Engineer: The target is the bacterial peptide methionine sulfoxide reductase MsrB: MPRKIEKTDAEWREMLDPEQHRVARLKGTEAPYTGAYWNVWDAGQYHCLCCGAELFDASAKFDAGCGWPSFSAPAVAENVEEIEDFSHGMYRIEVVCQHCGAHLGHVFDDGPAPTGQRYCINSASIKLDKK

The starting binder is a nanobody, numbered sequentially along its chain: QLQLQESGPGLVKPSETLSLTCTVSGGSLNVEGSLWSWIRQPPGKGLEWIGHIDSDEDTRYNPSLKNRVTISVDTSKNQFSLKLSSVTAADTAVYYCARVNIFLMRMASRGQGTLVTVSS

Computed backbone of the complex, before any changes:
């Protein structure tokens, strides 16, 4: 599907700091315990840093003990795209912003009930709008 | 089963260098996607990431500590090490070495931790 938001890489670099660009546009992963949100528990909604789409809600956030913000489900399922990822000789599911293609992280099947899902997300790709 | 064990002095004087070694047993340091990490917990505070070294020996350090931190690996001994220079009382903490699996975004293994006190 075409993205609702398209910008050149140069345009993204002008909007984003180098770590945000490396993670959200180049599919890097932030180091554990370094991001803004791994230990933030304020109520509110997490939006795509790049385009502002609503992605996760604090009510689904849980402590996965891993150094990244983790969610049991997306807030708006259609704003999150799940893509098969065969890199590194592994099978994983990449999670991206449906609107602009920002790399968010990965989803795993080792999350809490009832979803069983762990959306493990880079803080560098999201922004919390506190309630 | 991979096991990590911290070793080093428990007492360091102010202005000196804190030096710790993590011995890894049950597996190799040369594993793609592993971040061989140092973290610490000061008394009464949360965990603080110090830095890591990957299988290509590329390092990343906490910006608040970057001028004082060196992390290195000795593959012949299956060890990785932390040096933190110019310590003050603020560097008193329980220090942990850990293996983070970046592909699964998970702390795969952690040592039991060692208390280092900075005191004259």
């Amino acid at each position: 599907m075409p993205r609702k938001i398209e910008k050149t890489d140069a345009e993204w670099r002008e909007m984003l700091d180098p770590e945000q660009h490396r993670v959200a546009r180049l599919k890097g992963t932030e180091a554990p315990y370094t991001g803004a949100y791994w230990n933030v528990w304020d109520a509110g909604q997490y939006h795509c840093l790049c385009c502002g789409a609503e992605l996760f809600d604090a009510s689904a956030k849980f402590d996965a003990g891993c150094g990244w913000p983790s969610f049991s489900a997306p807030a708006v399922a259609e704003n999150v795209e799940e893509i098969e990822d065969f890199s590194h000789g592994m099978y994983r599911i990449e999670v991206v912003c449906q609107h602009c293609g920002a790399h968010l992280g990965h989803v795993f099947d080792d999350g809490p009930a009832p979803t069983g899902q762990r959306y493990c997300i880079n803080s560098a790709s999201i922004k919390l709008d506190k309630k | 089963q991979l096991q990590l064990q911290e070793s080093g002095p428990g007492l360091v004087k102010p202005s000196e260098t804190l030096s710790l070694t993590c011995t890894v047993s049950g597996g190799s340091l040369n594993v793609e996607g592993s971040l061989w990490s140092w973290i610490r917990q000061p008394p009464g505070k949360g965990l603080e990431w110090i830095g890591h070294i990957d299988s290509d020996e590329d390092t990343r350090y906490n910006p608040s500590l970057k001028n004082r931190v060196t992390i290195s690996v000795d593959t012949s001994k299956n060890q990785f090490s932390l040096k933190l220079s110019s310590v003050t009382a603020a560097d008193t903490a329980v220090y942990y070495c850990a293996r983070v699996n970046i592909f699964l975004m998970r702390m795969a293994s952690r040592g039991q931790g060692t208390l280092v006190t900075v005191s004259s």

How does it sit?

Analyst: All structures and binding outcomes here are computed, not measured. The binder's CDR3 loop makes most of the contacts, laying nonpolar side chains against target residues including Trp68, Met90 and Cys120, while its backbone hydrogen-bonds to target Arg92 and Arg118. Framework residues rest against the target loop around Tyr33.

Engineer: Binder Met105 touches target Thr29, Trp68 and Cys120. What does M105H do?

Analyst: Predicted affinity is lower. Histidine keeps the backbone bond to target Arg118 and trades Thr29 for Phe108. A rigid, polar ring probably suits this pocket less than flexible methionine.

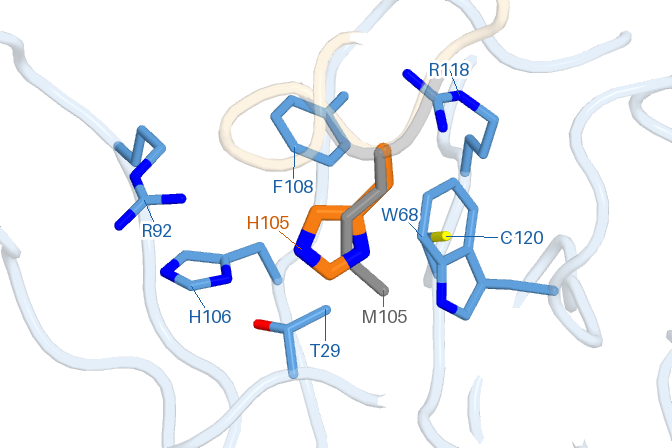
M105H, with the old side chain gray, the new one orange, and target residues including Thr29, Trp68 and Phe108 blue. Here and below, any dashes link polar atoms that lie close in one sampled model; some don't hold up in repeat predictions, and the text doesn't count them.

Engineer: And M105L, which keeps that position nonpolar?

Analyst: This candidate is expected to be a weaker binder. Leucine also exchanges target Thr29 for Phe108, and contacts shift around target Ala31 to Tyr33. Shape seems to matter as well as hydrophobicity.

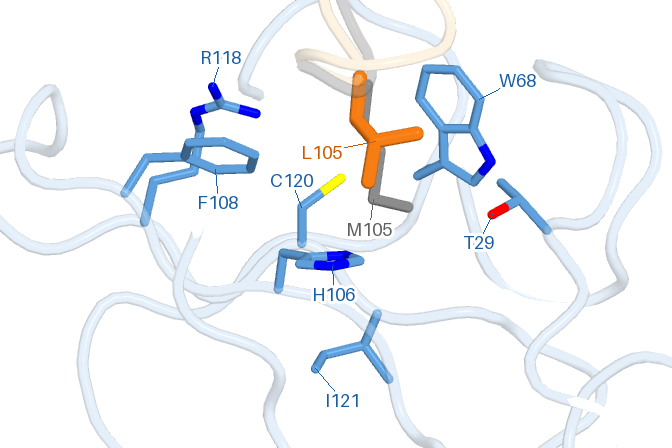
M105L among target Thr29, Trp68, Phe108 and Cys120.

Engineer: What about M105I in the same pocket?

Analyst: The modelled interface deteriorates sharply. The binder cannot be placed reliably, so there are no contacts to interpret. Branching next to the backbone may be hard to accommodate here.

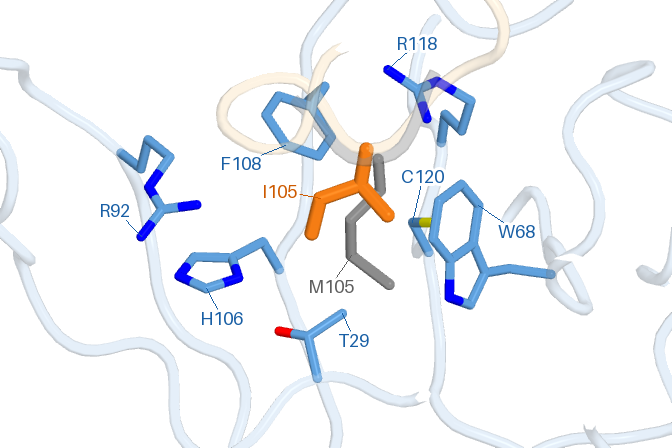
M105I with target Trp68, Phe108 and Cys120.

Engineer: Binder Ile102 rests against target Thr29. How does I102L fare?

Analyst: Predicted affinity is essentially unchanged, so the parent sequence stays. Leucine adds target Trp68, and binder Leu35 meets target Pro32, but extra contacts need not bring a gain.

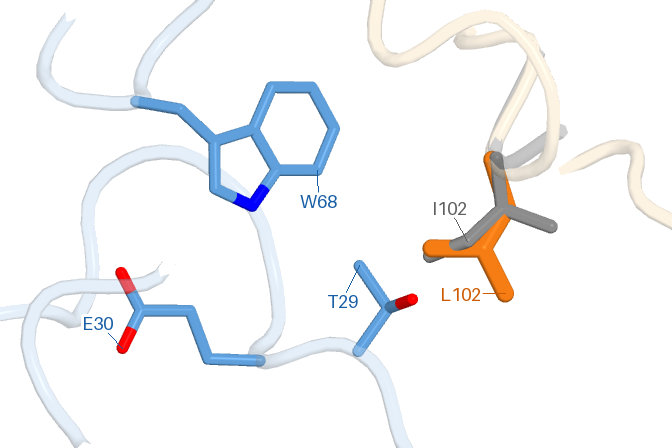
I102L beside target Thr29, Glu30 and Trp68.

Engineer: Binder Val100, early in CDR3, touches target Pro32 and Trp68. What about V100I?

Analyst: The modelled interface improves, and this becomes the parent sequence. Isoleucine keeps both contacts and reaches target Tyr33. Its extra carbon plausibly fills a gap among those rings.

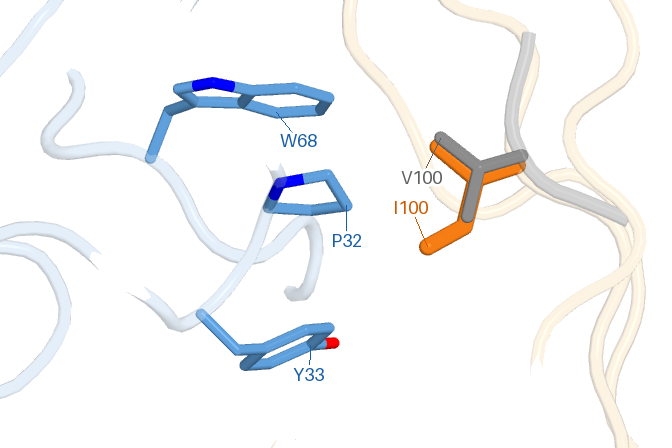
V100I with target Pro32, Tyr33 and Trp68.

Engineer: Binder Met107 also lies against target Tyr33. What happens with M107L?

Analyst: It is expected to bind about as well, and is not kept. Leucine leaves Tyr33 and only grazes target Gly65 and Cys66, suggesting that the methionine's contact contributes little.

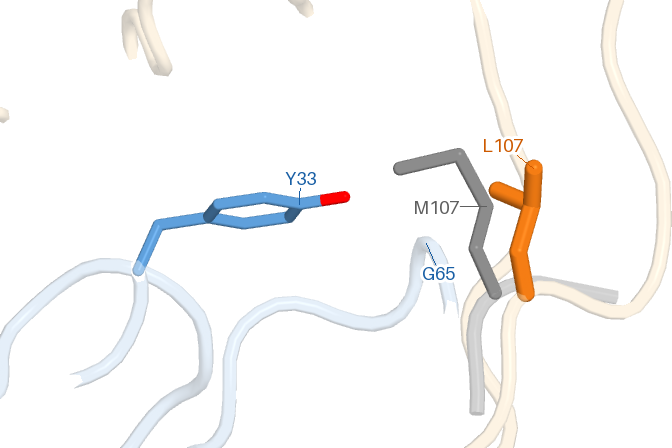
M107L near target Tyr33 and Gly65.

Engineer: Binder Leu104 sits against target Met90 and Phe108. And L104M?

Analyst: The modelled interface holds level, so leucine stays. Methionine preserves both contacts and the backbone bond to target Arg118, apparently doing the same job.

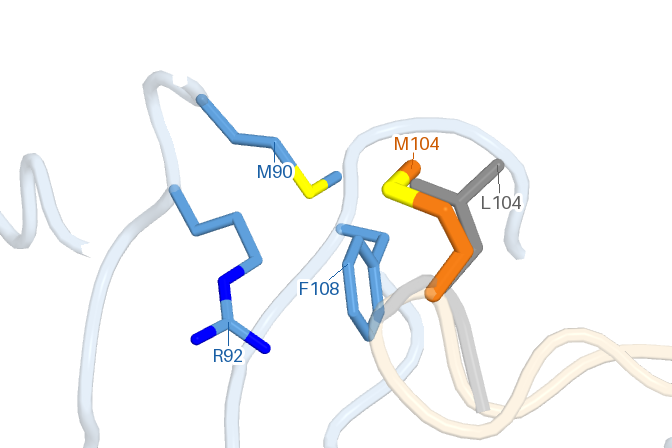
L104M beside target Met90, Arg92 and Phe108.

Engineer: In this parent sequence, binder Met105 contacts target Trp68 and Cys120. What does M105E give?

Analyst: Lower predicted affinity. Glutamate adds contacts with target His106 and Phe108, including a hydrogen bond to the histidine. Stripping water from a charged group probably costs more than that bond returns.

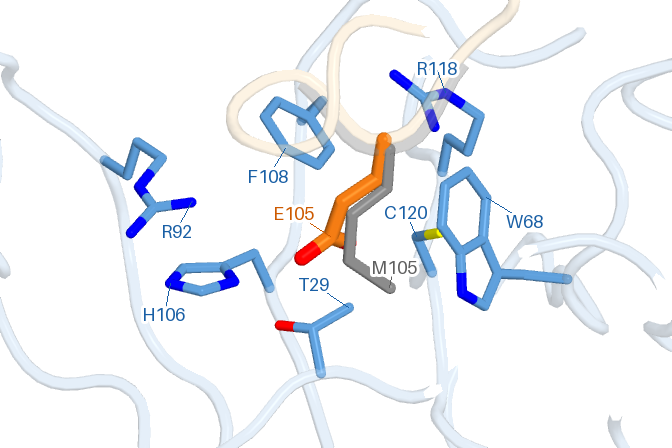
M105E among target Trp68, His106, Phe108 and Cys120.

Engineer: Binder Ile102 now touches both Thr29 and Trp68 on the target. How about I102W?

Analyst: The modelled interface deteriorates. Tryptophan retains only Thr29, and binder Ile100 loses target Pro32. The bulky ring may disturb the packing next door.

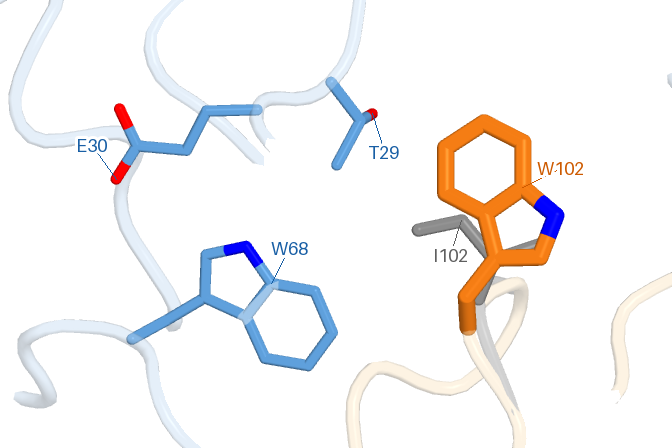
I102W with target Thr29, Glu30 and Trp68.

Engineer: Binder Ala108, in CDR3, has no lasting contact with the target. What does A108E do?

Analyst: This candidate is expected to be a stronger binder and takes over as the parent sequence. Glutamate makes no consistent contact either, so the contacts do not explain the gain. An effect on loop shape or overall charge is possible.

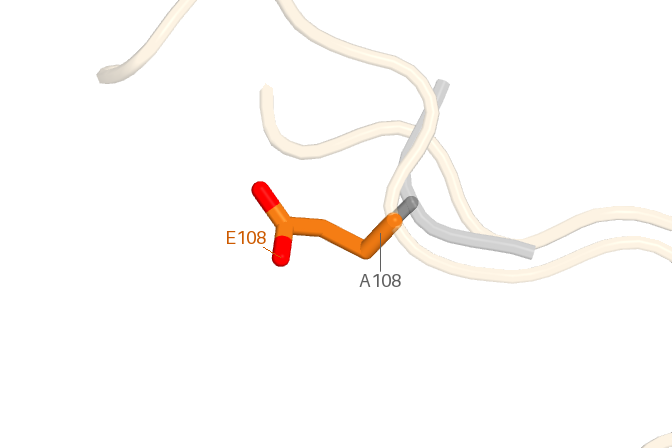
A108E, with no target residue close enough to be drawn.

Engineer: Binder Met105 bonds to target Arg118 through its backbone, besides touching Trp68 and Cys120. What about M105P?

Analyst: Predicted affinity is far lower, and no dependable binding arrangement emerges. Proline lacks a backbone amide hydrogen, constrains the loop and has little reach, any of which could be responsible.

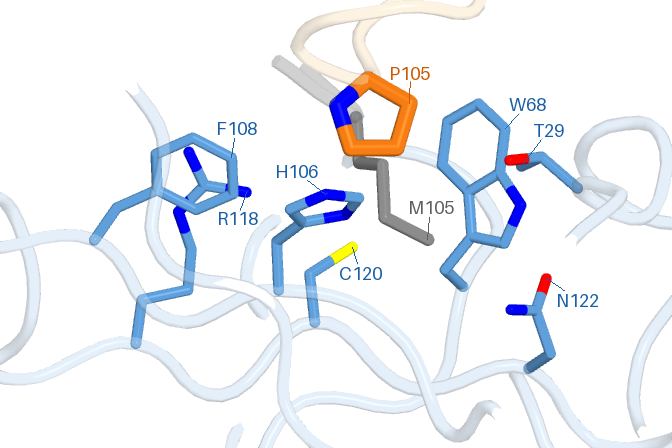
M105P with target Trp68, Arg118 and Cys120.

Engineer: And L104I, where the binder's leucine meets target Met90 and Phe108?

Analyst: A weaker binder is expected. Isoleucine holds target Phe108 and the Arg118 bond but loses Met90. Leucine and methionine both reach Met90, so moving the branch toward the backbone probably sacrifices useful packing.

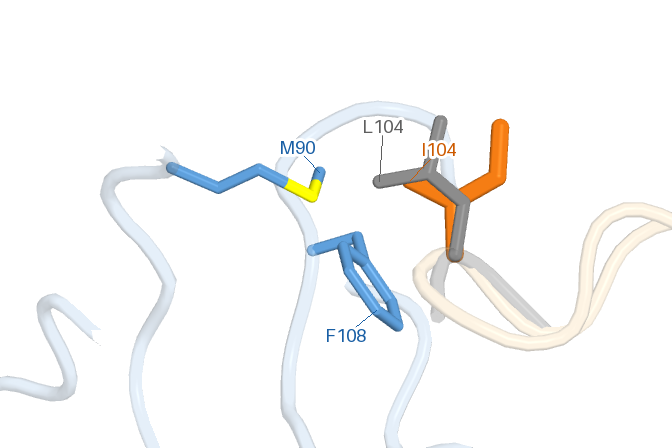
L104I beside target Met90 and Phe108.

Engineer: Binder Asn101 only brushes target Trp68. How does N101W compare?

Analyst: Predicted affinity drops. Tryptophan gains a contact with target Met90, which leaves the loss unexplained. Perhaps the small, polar asparagine supports the shape of CDR3.

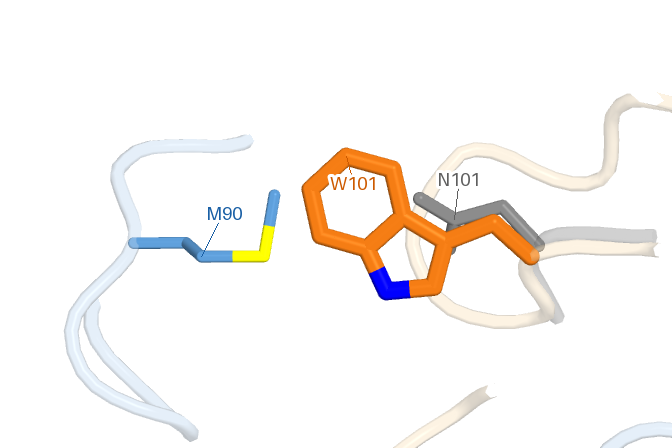
N101W near target Met90.

Engineer: Binder Ile100 lies among target Pro32, Tyr33 and Trp68. What follows from I100Y?

Analyst: The modelled interface deteriorates greatly. Tyrosine hydrogen-bonds to target Tyr33 and touches Cys66, but gives up Pro32 and Trp68, while binder Ile39 loses target Tyr33. The ring is probably too large for a space that accepts valine and prefers isoleucine.

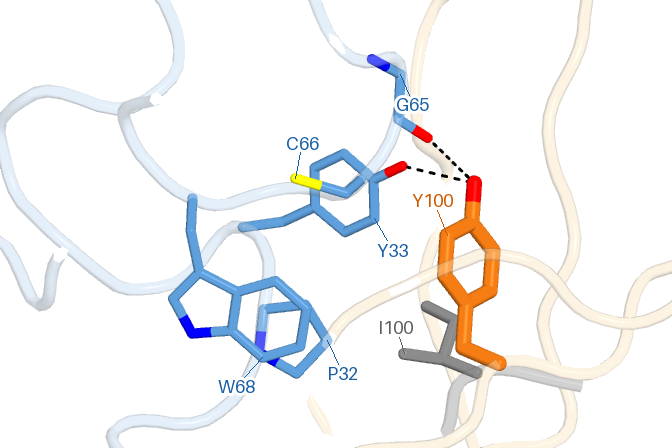
I100Y among target Pro32, Tyr33, Cys66 and Trp68.

Engineer: Binder Arg60, in CDR2, pairs with target Glu19 in the starting design, but now just sits near the similarly positive target Arg22. What about R60Y?

Analyst: Predicted affinity stays about level, and the edit is not kept. Tyrosine removes the like-charge pairing and skims target Ala31, so losing that charge seems insufficient on its own.

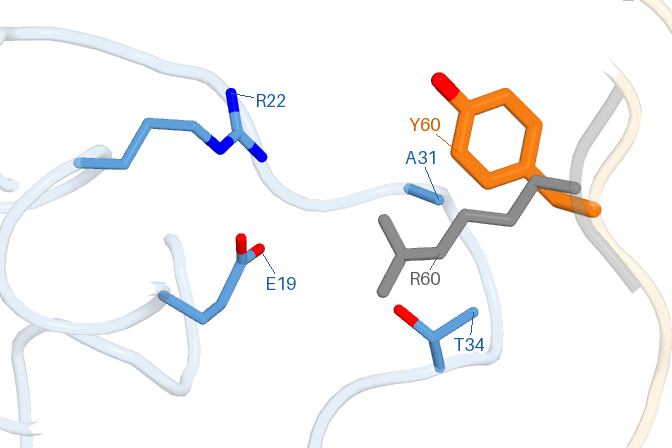
R60Y with target Glu19, Arg22, Ala31 and Thr34.

Engineer: What does I102N do, given the binder isoleucine's contacts with target Thr29 and Trp68?

Analyst: It is expected to be a weaker binder. Asparagine makes only glancing contact with those two and with target Glu30 and Pro32. Binder Arg60 no longer sits by target Arg22, but the lost nonpolar packing probably matters more.

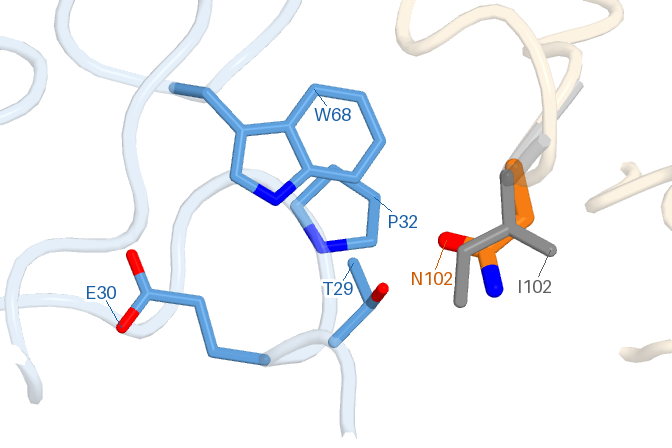
I102N near target Thr29, Glu30, Pro32 and Trp68.

Engineer: And R60L, replacing that binder arginine near target Arg22?

Analyst: Predicted affinity is higher, and the edit is kept. Leucine lightly touches target Ala31 and Thr34. Relief of repulsion may help, but tyrosine removes the charge too, so leucine's smaller aliphatic shape presumably contributes. Such faint contacts cannot settle the reason.

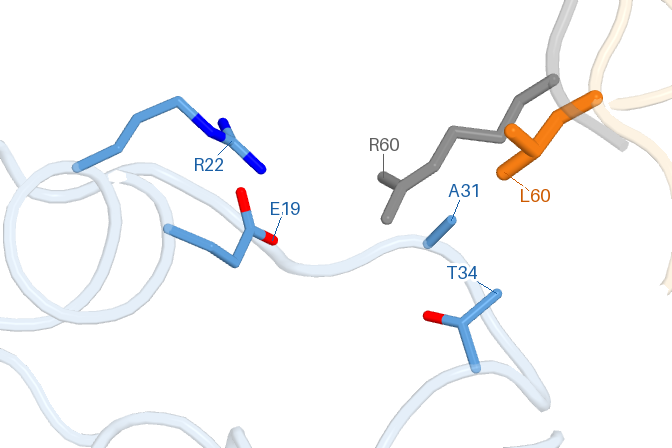
R60L with target Glu19, Arg22, Ala31 and Thr34.

Engineer: Which candidate ranks best overall?

Analyst: R60L+V100I+A108E, which has a confidently modelled interface and is expected to be a far stronger binder than the start: QLQLQESGPGLVKPSETLSLTCTVSGGSLNVEGSLWSWIRQPPGKGLEWIGHIDSDEDTLYNPSLKNRVTISVDTSKNQFSLKLSSVTAADTAVYYCARINIFLMRMESRGQGTLVTVSS

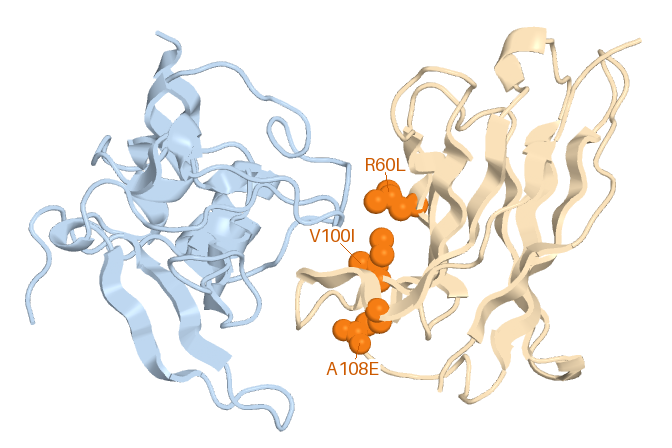
The whole final complex, with the target pale blue, the binder pale orange, and the side chains from R60L+V100I+A108E as orange spheres.

Engineer: So what does this target want from a binder?

Analyst: The predictions favor a closely fitted, largely nonpolar CDR3. At binder position 105, methionine against target Trp68 and Cys120 outranks every replacement tried. Position 100 does best with isoleucine among target Pro32, Tyr33 and Trp68. Position 102 takes isoleucine or leucine, and position 104 takes leucine or methionine, spanning target Met90 and Phe108. Leucine at 60 and glutamate at 108 are also favored, for less clear reasons.

The modelled interface also includes binder Phe103 against target His88 and Met90, backbone bonds to target Arg92 and Arg118, and a salt bridge from binder Arg106 to target Asp110. Binder Leu35, Ile39 and Trp49 cover target Pro32 to Thr34. No edit tests those side chains.

The predictions disfavor bulky aromatics at binder positions 100 to 102, asparagine at 102, branching beside the backbone at 104, and branched, cyclic or charged residues at 105. Fit appears to count for more here than an added contact or hydrogen bond.